Swapping side chains on a minibinder for a CesT family protein

The target is a Tir chaperone protein (CesT) family protein from Aureimonas.

Target sequence: MRDVYHALERLRDMSGLSKLEFSRNGHVELVFDRSISVYVVKIDETVLEFVSYLDLASFDAGDTSLKALLRANHFGDGTGPARLALDPADDQPLLCLRVDVQLYDDKAFEAMLLDFIKHVSFWKSEEADALLGSSVSDAEGADPSAFPYLLRV

Starting binder sequence: MKIEADMAIDVDDDDVEVLLNRDGVEVEREDLEDGYALLSFYKKGDDEPFKVVYLPKDKAEKVLKKVKEQ

Here is the predicted structure of the unmutated complex.
């Protein structure tokens, strides 16, 4: 693709928002079905970044949650080409993907956004919340033999 | 491959833009003591919001104006 404005044309067609524009600061938030928000950030004339906050109810940024978050980035098993991160302002978990648009044609760019949204949808799910949550901390009064059961998940 | 968005929104120091891709979107405002407001966006007939936005009251007023213009 030529540049980020070519990518914006594809975003207009994909989203159905024909008047979509970058703000003066070079970004815009798109809201998709199931409350999936994607921030589209113009980094420069040829690079975009997609960002989505995961809003995980059980995520507490504790040692178990942070370790799980880092492990989910291993070889892209849970993220594809995107990465899980924390917002440095408030430690909120997010998924982000940097796109050099010149490396991709129109169909590849469209597939990258669809794949990003698919991964956001997973990381906002109840399954992901359980993987990253602190539910293990409620084992007070539980049989110590329950610990091996948690390690199997 | 199309994935329709319900909305695009951008709120910064100088700009407020709202684009809606749904008819009959309703917005509920809750004023907070810190000079902020919560705006909750509902599709027609839904009882759960599809988007909640936390904004200074002056920005929230601009967003509501843009929604009415849709």
């Amino acid at each position: 693709m030529r540049d980020v404005y070519h990518a914006l044309e594809r975003l207009r067609d994909m989203s159905g928002l024909s008047k979509l524009e970058f703000s003066r600061n070079g970004h815009v938030e798109l809201v998709f079905d199931r409350s999936i928000s994607v921030y589209v950030v113009k980094i420069d004339e040829t690079v975009l970044e997609f960002v989505s906050y995961l809003d995980l109810a059980s995520f507490d940024a504790g040692d178990t949650s942070l370790k799980a978050l880092l492990r989910a980035n291993h070889f892209g098993d849970g993220t594809g080409p995107a990465r899980l991160a924390l917002d440095p302002a408030d430690d909120q978990p997010l998924l982000c993907l940097r796109v050099d648009v010149q490396l991709y044609d129109d169909k590849a760019f469209e597939a990258m956004l669809l794949d990003f949204i698919k991964h956001v949808s997973f990381w906002k799910s109840e399954e992901a919340d359980a993987l990253l949550g602190s539910s293990v901390s409620d084992a007070e009064g539980a049989d110590p033999s329950a610990f091996p059961y948690l390690l199997r998940v | 491959m199309k994935i329709e968005a319900d909305m695009a929104i951008d709120v910064d120091d100088d700009d407020v833009e709202v684009l809606l891709n749904r008819d009959g979107v309703e917005v509920e405002r809750e004023d907070l003591e810190d000079g902020y407001a919560l705006l909750s966006f509902y599709k027609k007939g839904d009882d759960e919001p599809f988007k909640v936005v936390y904004l200074p009251k002056d920005k929230a007023e601009k967003v509501l104006k843009k929604v009415k213009e849709q």

All structures and outcomes here are computed predictions, untested by experiment.

Do P49T and K51M improve binding to the target?

Prediction: No, they make it far worse, and the mutant cannot be placed reliably. Binder Pro49 only grazes the target, but Lys51 forms a salt bridge with target Glu29 and a hydrogen bond to Ser37. Methionine cannot replace that charge, a likely cost. The starting design remains the template.

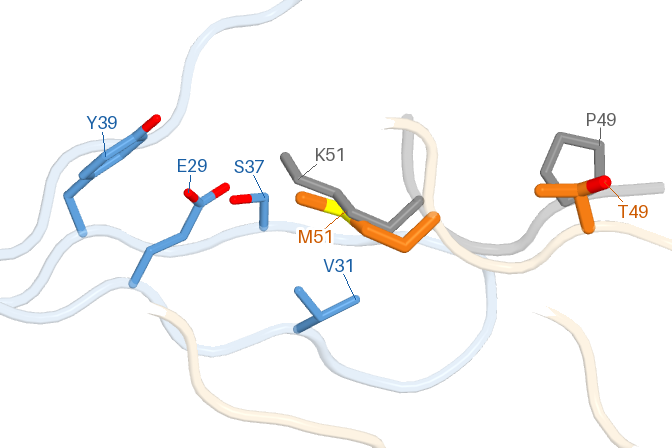
K51M and P49T near target Glu29, Val31 and Ser37, with old side chains gray, new ones orange and target residues blue. These views use one predicted model apiece and draw its polar contacts as dashes; the text goes by what most predictions agree on, which may be fewer bonds.

How do R29E and K43V alter the way the binder recognises the target?

Prediction: Recognition worsens. Binder position 29 makes no lasting contact either way. In a binder loop, Val43 trades lysine's salt bridge with target Asp33 for packing against Arg34. Binder Asp6 gains backbone partners there, but Phe50 loses its hydrogen bond to target Ser35.

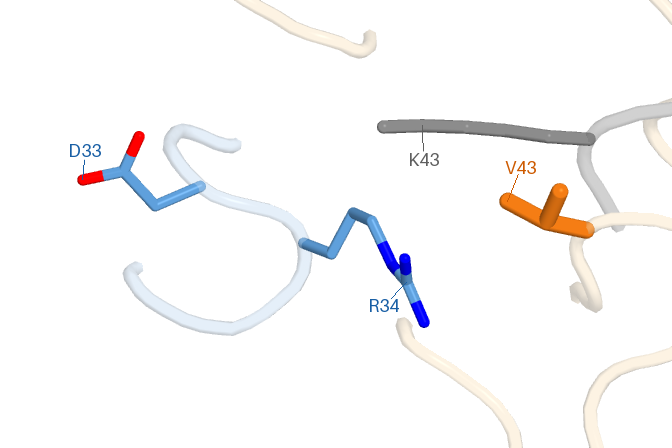
K43V beside target Asp33 and Arg34.

Are L38M and K43E worth making?

Prediction: Probably not; binding is expected to fall sharply. Binder position 38 stays out of the interface, while Glu43 switches the salt bridge from target Asp33 to Arg34. Binder Phe50 again loses its bond to target Ser35, but the contacts hardly explain so large a drop.

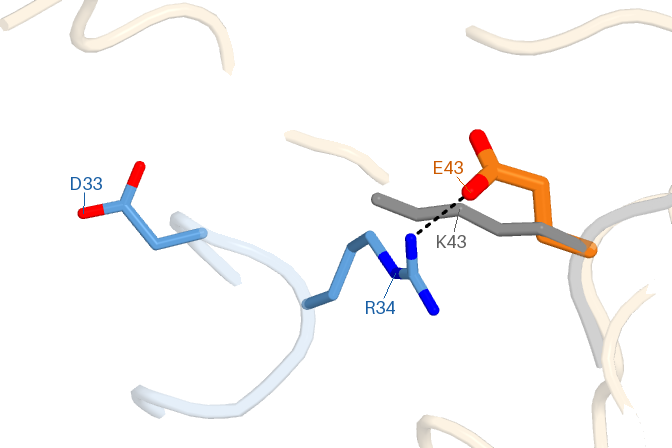
K43E beside target Asp33 and Arg34.

Would you keep the D12E and D15N mutant or drop it?

Prediction: Either way; binding barely shifts. The binder's longer Glu12 hydrogen-bonds to target His27 instead of Asn25, and neutral Asn15 replaces a salt bridge to target Arg24 with a hydrogen bond. These look like roughly even trades, and the template stays.

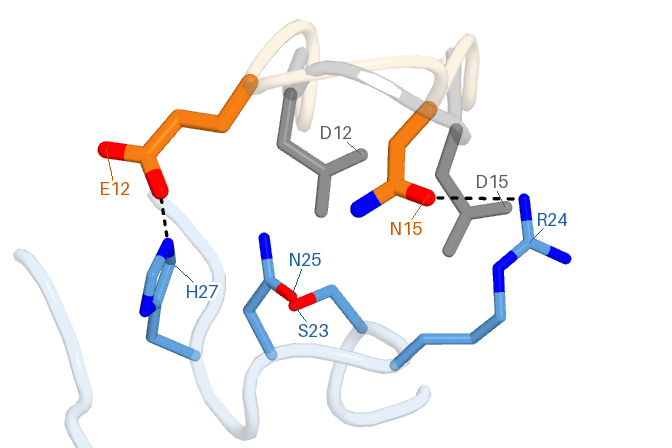
D12E and D15N near target Arg24, Asn25 and His27.

Can the I3V and D10Y mutant out-bind the template?

Prediction: Yes, it can. Binder Val3 retains isoleucine's greasy contacts with target Phe32, Leu114 and Ile117, and adds packing on Met14. On the binder's first strand, Tyr10 gives up aspartate's hydrogen bonds to target Ser23 and His27, but lies against Glu21, Phe22, Ser23 and Val28 and bonds to the Glu21 backbone. The broader coverage plausibly helps, though neither swap is tested alone. This mutant becomes the template.

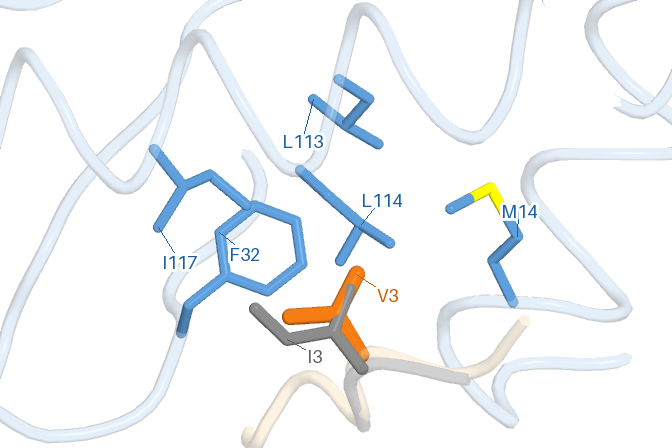
I3V among target Met14, Phe32, Leu114 and Ile117.

Do A5P and A8L weaken or strengthen binding?

Prediction: They weaken it greatly, leaving no dependable binding position. Binder Ala5 makes a backbone hydrogen bond with target Ser15, and proline, rigid and lacking an amide hydrogen, may disrupt it. Binder Ala8 lies close to target Leu17, Leu20 and Leu30, where leucine may not fit.

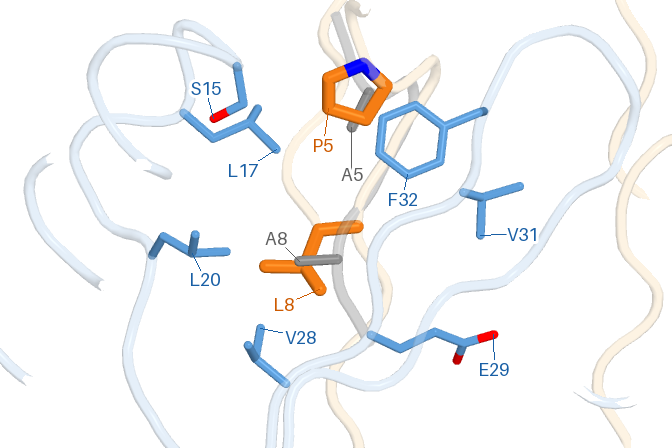
A5P and A8L near target Ser15, Leu17, Leu20 and Phe32.

Do I9H and D12W improve binding to the target?

Prediction: No, it gets far worse, and the mutant's placement is uncertain. Binder Ile9 pairs backbones with target Glu29, while Asp12 hydrogen-bonds along the target's Ser23 to Asn25 loop. Histidine suits a strand less well, and bulky tryptophan probably cannot reproduce that polar network.

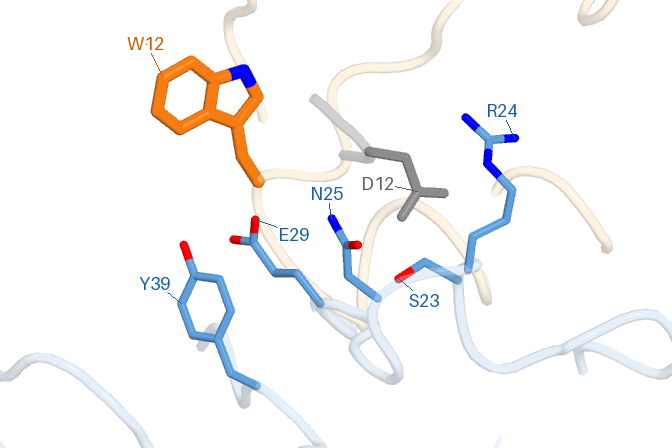
D12W laid onto the template's pose, near target Ser23, Arg24 and Asn25.

How do M1Y and Y10F alter recognition of the target?

Prediction: Recognition worsens. Binder Tyr1 rests on target Leu114, which methionine only brushes. Without a hydroxyl, binder Phe10 loses the bond to target Glu21 and slides from Phe22 and Ser23 toward Leu20. That shift may outweigh the new contact.

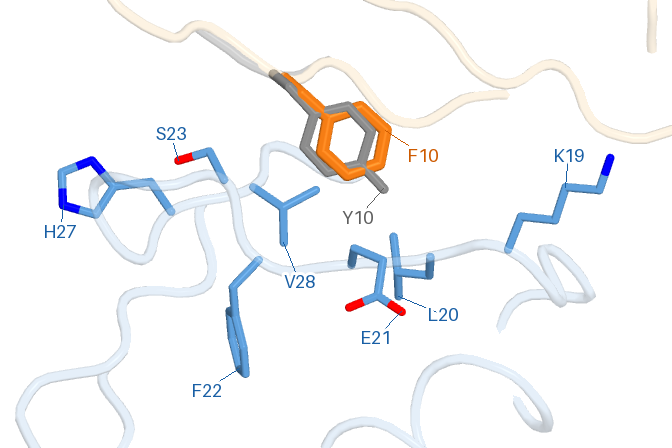
Y10F near target Leu20, Glu21, Phe22 and Val28.

Is it worth trying V3K with D13Y?

Prediction: Probably not; expected binding drops steeply, and no trustworthy complex emerges. Binder Asp13 scarcely meets the target, but Val3 sits among target Met14, Phe32, Leu114 and Ile117. Putting a charge into that oily patch is the likelier problem.

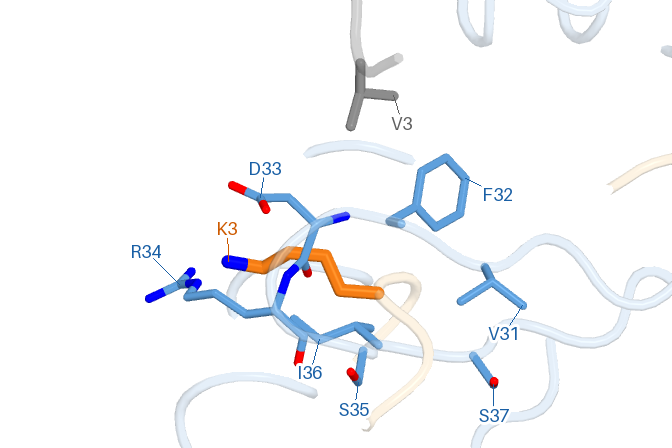
V3K laid onto the template's pose, with target Phe32, Asp33 and Arg34.

Would you keep or drop the K2A and K43M mutant?

Prediction: Keep it; binding improves. Binder position 2 goes from marginal contact to none that lasts. Met43 exchanges the salt bridge with target Asp33 for packing on Arg34, and binder Asp6, no longer close to Asp33's like charge, bonds to the backbone of both. Binder Val3 loses its target Met14 hydrogen bond and Ile117 contact. Since the K43V mutant gains similar contacts yet fares worse, those gains cannot be the whole explanation. This is the new template.

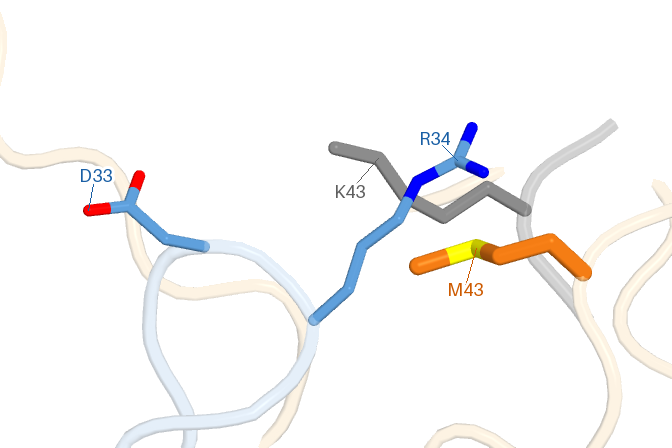
K43M beside target Asp33 and Arg34.

Can the V3I and A8I mutant out-bind the template?

Prediction: No, it falls far short and finds no convincing position. The starting binder accommodates Ile3 against target Phe32 and Leu114, so suspicion falls on Ile8, which may crowd the target strand around Val28 and Leu30.

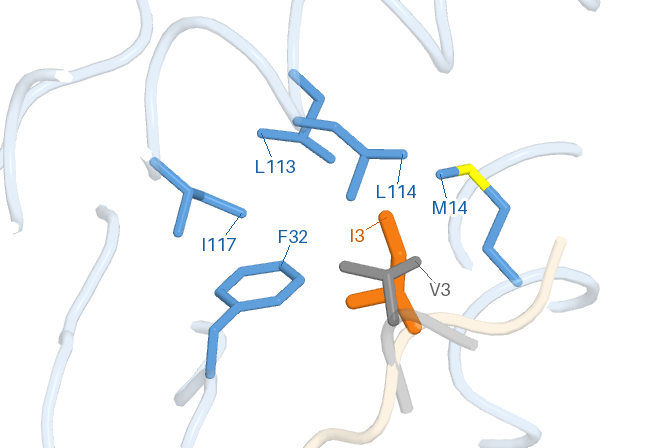
V3I among target Met14, Phe32, Leu114 and Ile117.

Do D14E and M43K weaken or strengthen binding?

Prediction: They weaken it. Binder Glu14 loses aspartate's salt bridge to target Arg24. Lys43 restores the bridge to target Asp33, but binder Asp6 loses its bonds to the Asp33 and Arg34 backbone and again faces a like charge. Binder Asp46 also parts from target Arg34. Either swap could be responsible.

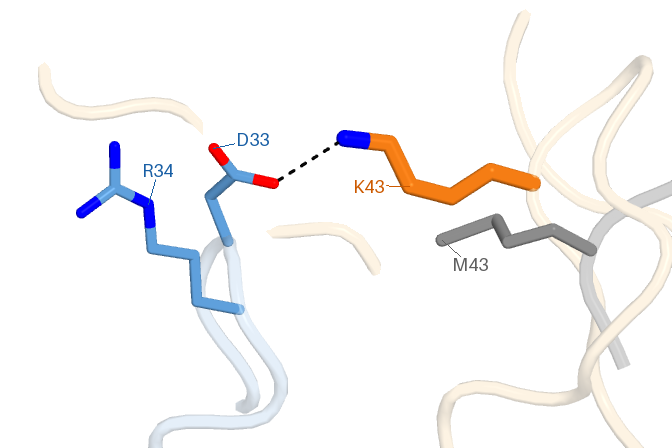
M43K beside target Asp33 and Arg34.

Do D12S and K51S improve binding to the target?

Prediction: No, they make it much worse, with no reliable docking. Binder Asp12 hydrogen-bonds to target Ser23, Asn25 and His27, and Lys51 to Ser37 alongside its Glu29 salt bridge. Short, uncharged serines probably cannot maintain either set.

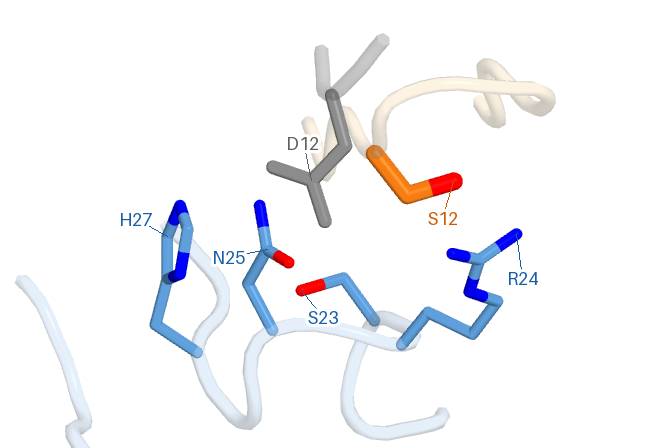
D12S near target Ser23, Asn25 and His27.

How do M7L and A8V alter recognition of the target?

Prediction: Recognition worsens greatly, and the binder's position becomes unclear. Binder Met7 pairs backbones with target Val31 and leans on it, so branched leucine may fit differently. Once again, an enlarged Ala8 accompanies an unresolved complex, suggesting little room there.

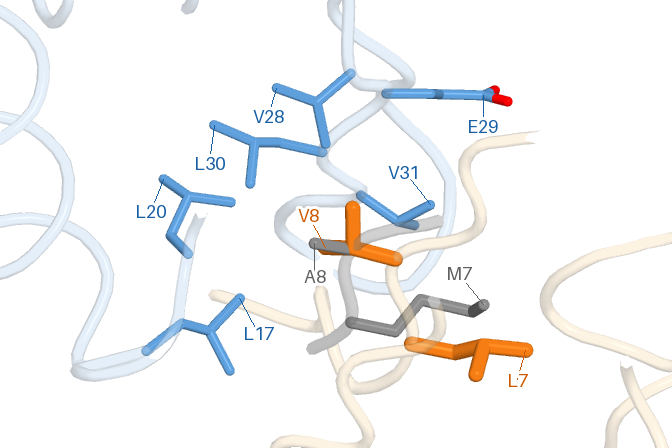
A8V and M7L laid onto the template's pose, near target Val28, Leu30 and Val31.

Are D6A and Y10D worth making?

Prediction: Probably not; a large loss is expected, with no well-defined complex. Binder Ala6 lacks the carboxylate for bonding to the backbone of target Asp33 and Arg34, and Asp10 removes the ring covering target Phe22, Ser23 and Val28. The starting design docks with Asp10, so that swap alone may not explain it.

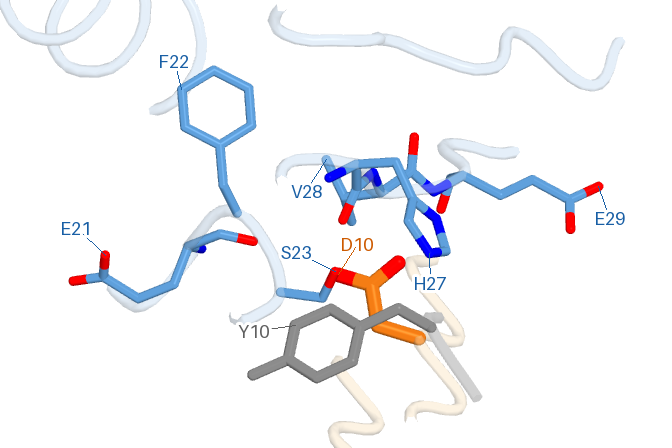
Y10D laid onto the template's pose, near target Phe22, Ser23 and Val28.

Would you keep the A5F and D14Y mutant or drop it?

Prediction: Drop it; binding suffers badly. Binder Phe5 reaches target Leu30 in addition to Ser15, Leu17 and Phe32, but loses alanine's backbone bond to Ser15. Binder Tyr14 reduces the salt bridge with target Arg24 to a backbone hydrogen bond. Extra packing apparently fails to repay these losses.

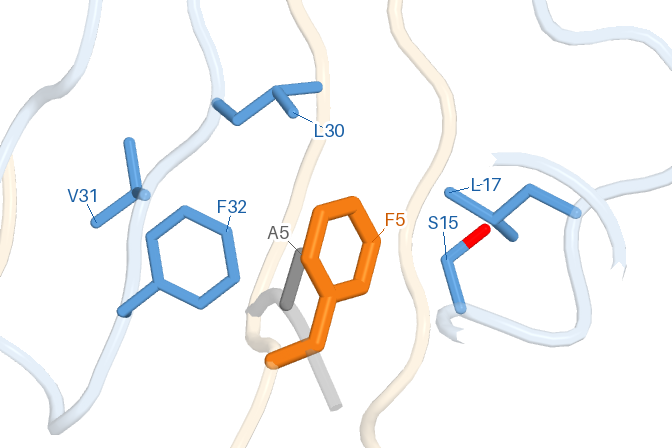
A5F among target Ser15, Leu17, Leu30 and Phe32.

Can the E4D and K51W mutant out-bind the template?

Prediction: No, it falls short. Binder position 4 stays peripheral. Trp51 spreads over target Val31, Ser35, Ser37 and Tyr149 but forfeits the Glu29 salt bridge and Ser37 hydrogen bond, which seem to matter more.

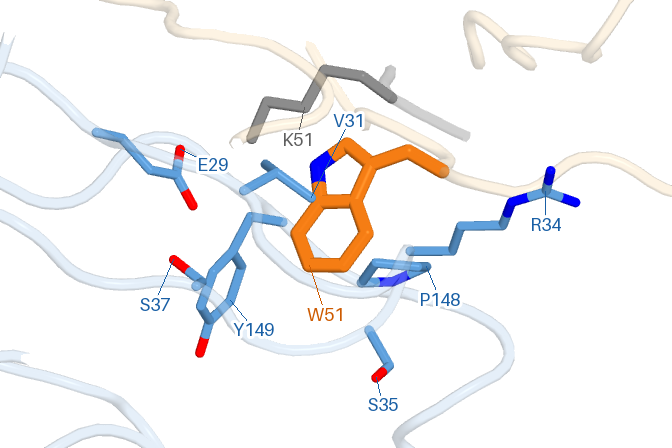
K51W near target Glu29, Val31, Ser37 and Tyr149.

Do Y10N and K51R weaken or strengthen binding?

Prediction: They weaken it considerably. Binder Asn10 bonds to the backbone of target Glu21 but leaves Phe22. Arg51 keeps the salt bridge with target Glu29 while hydrogen-bonding to Tyr39 instead of Ser37. Polar contacts alone may be insufficient, though the size of the fall is hard to explain.

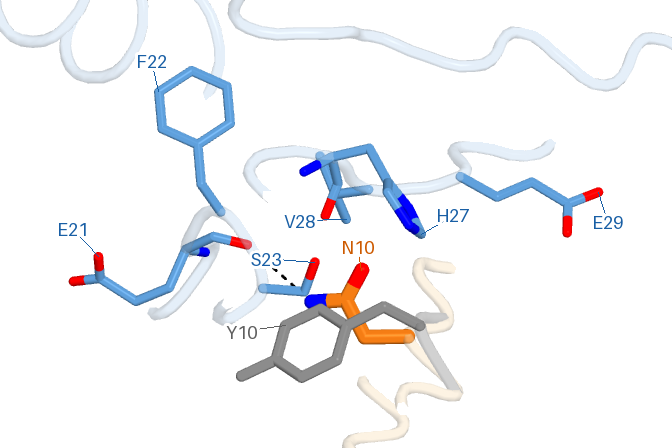
Y10N near target Glu21, Phe22, Ser23 and Val28.

The best design overall carries K2A, I3V, D10Y and K43M. It is predicted to bind far better than the starting design, with a confidently modelled interface.

Final binder sequence: MAVEADMAIYVDDDDVEVLLNRDGVEVEREDLEDGYALLSFYMKGDDEPFKVVYLPKDKAEKVLKKVKEQ

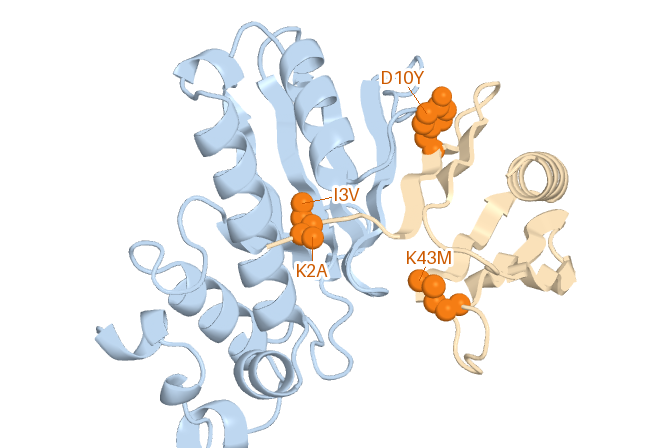
The final complex, with the target pale blue, the binder pale orange and side chains that differ from the start as orange spheres.

So what does this target want? The predictions favor a binder strand whose Asp6, Met7 and Ile9 pair with the target backbone at Val31 and Glu29. They favor a modest hydrophobic side chain at binder position 3 against target Met14, Phe32 and Leu114, small alanines at 5 and 8, and tyrosine at 10 over target Phe22, Ser23 and Val28. Binder Leu19 adds packing against target Leu17 and Leu20.

Around that core, the favored binder has acidic residues at 12 and 14 facing the target's Ser23 to His27 stretch, methionine at 43 against target Arg34, and lysine at 51 linking target Glu29 and Ser37. The predictions argue against charge at binder position 3, proline or a large ring at 5, extra bulk at 8, and trading salt bridges for aromatic packing at 14 or 51. Because the swaps come in pairs, each single-position preference remains an inference.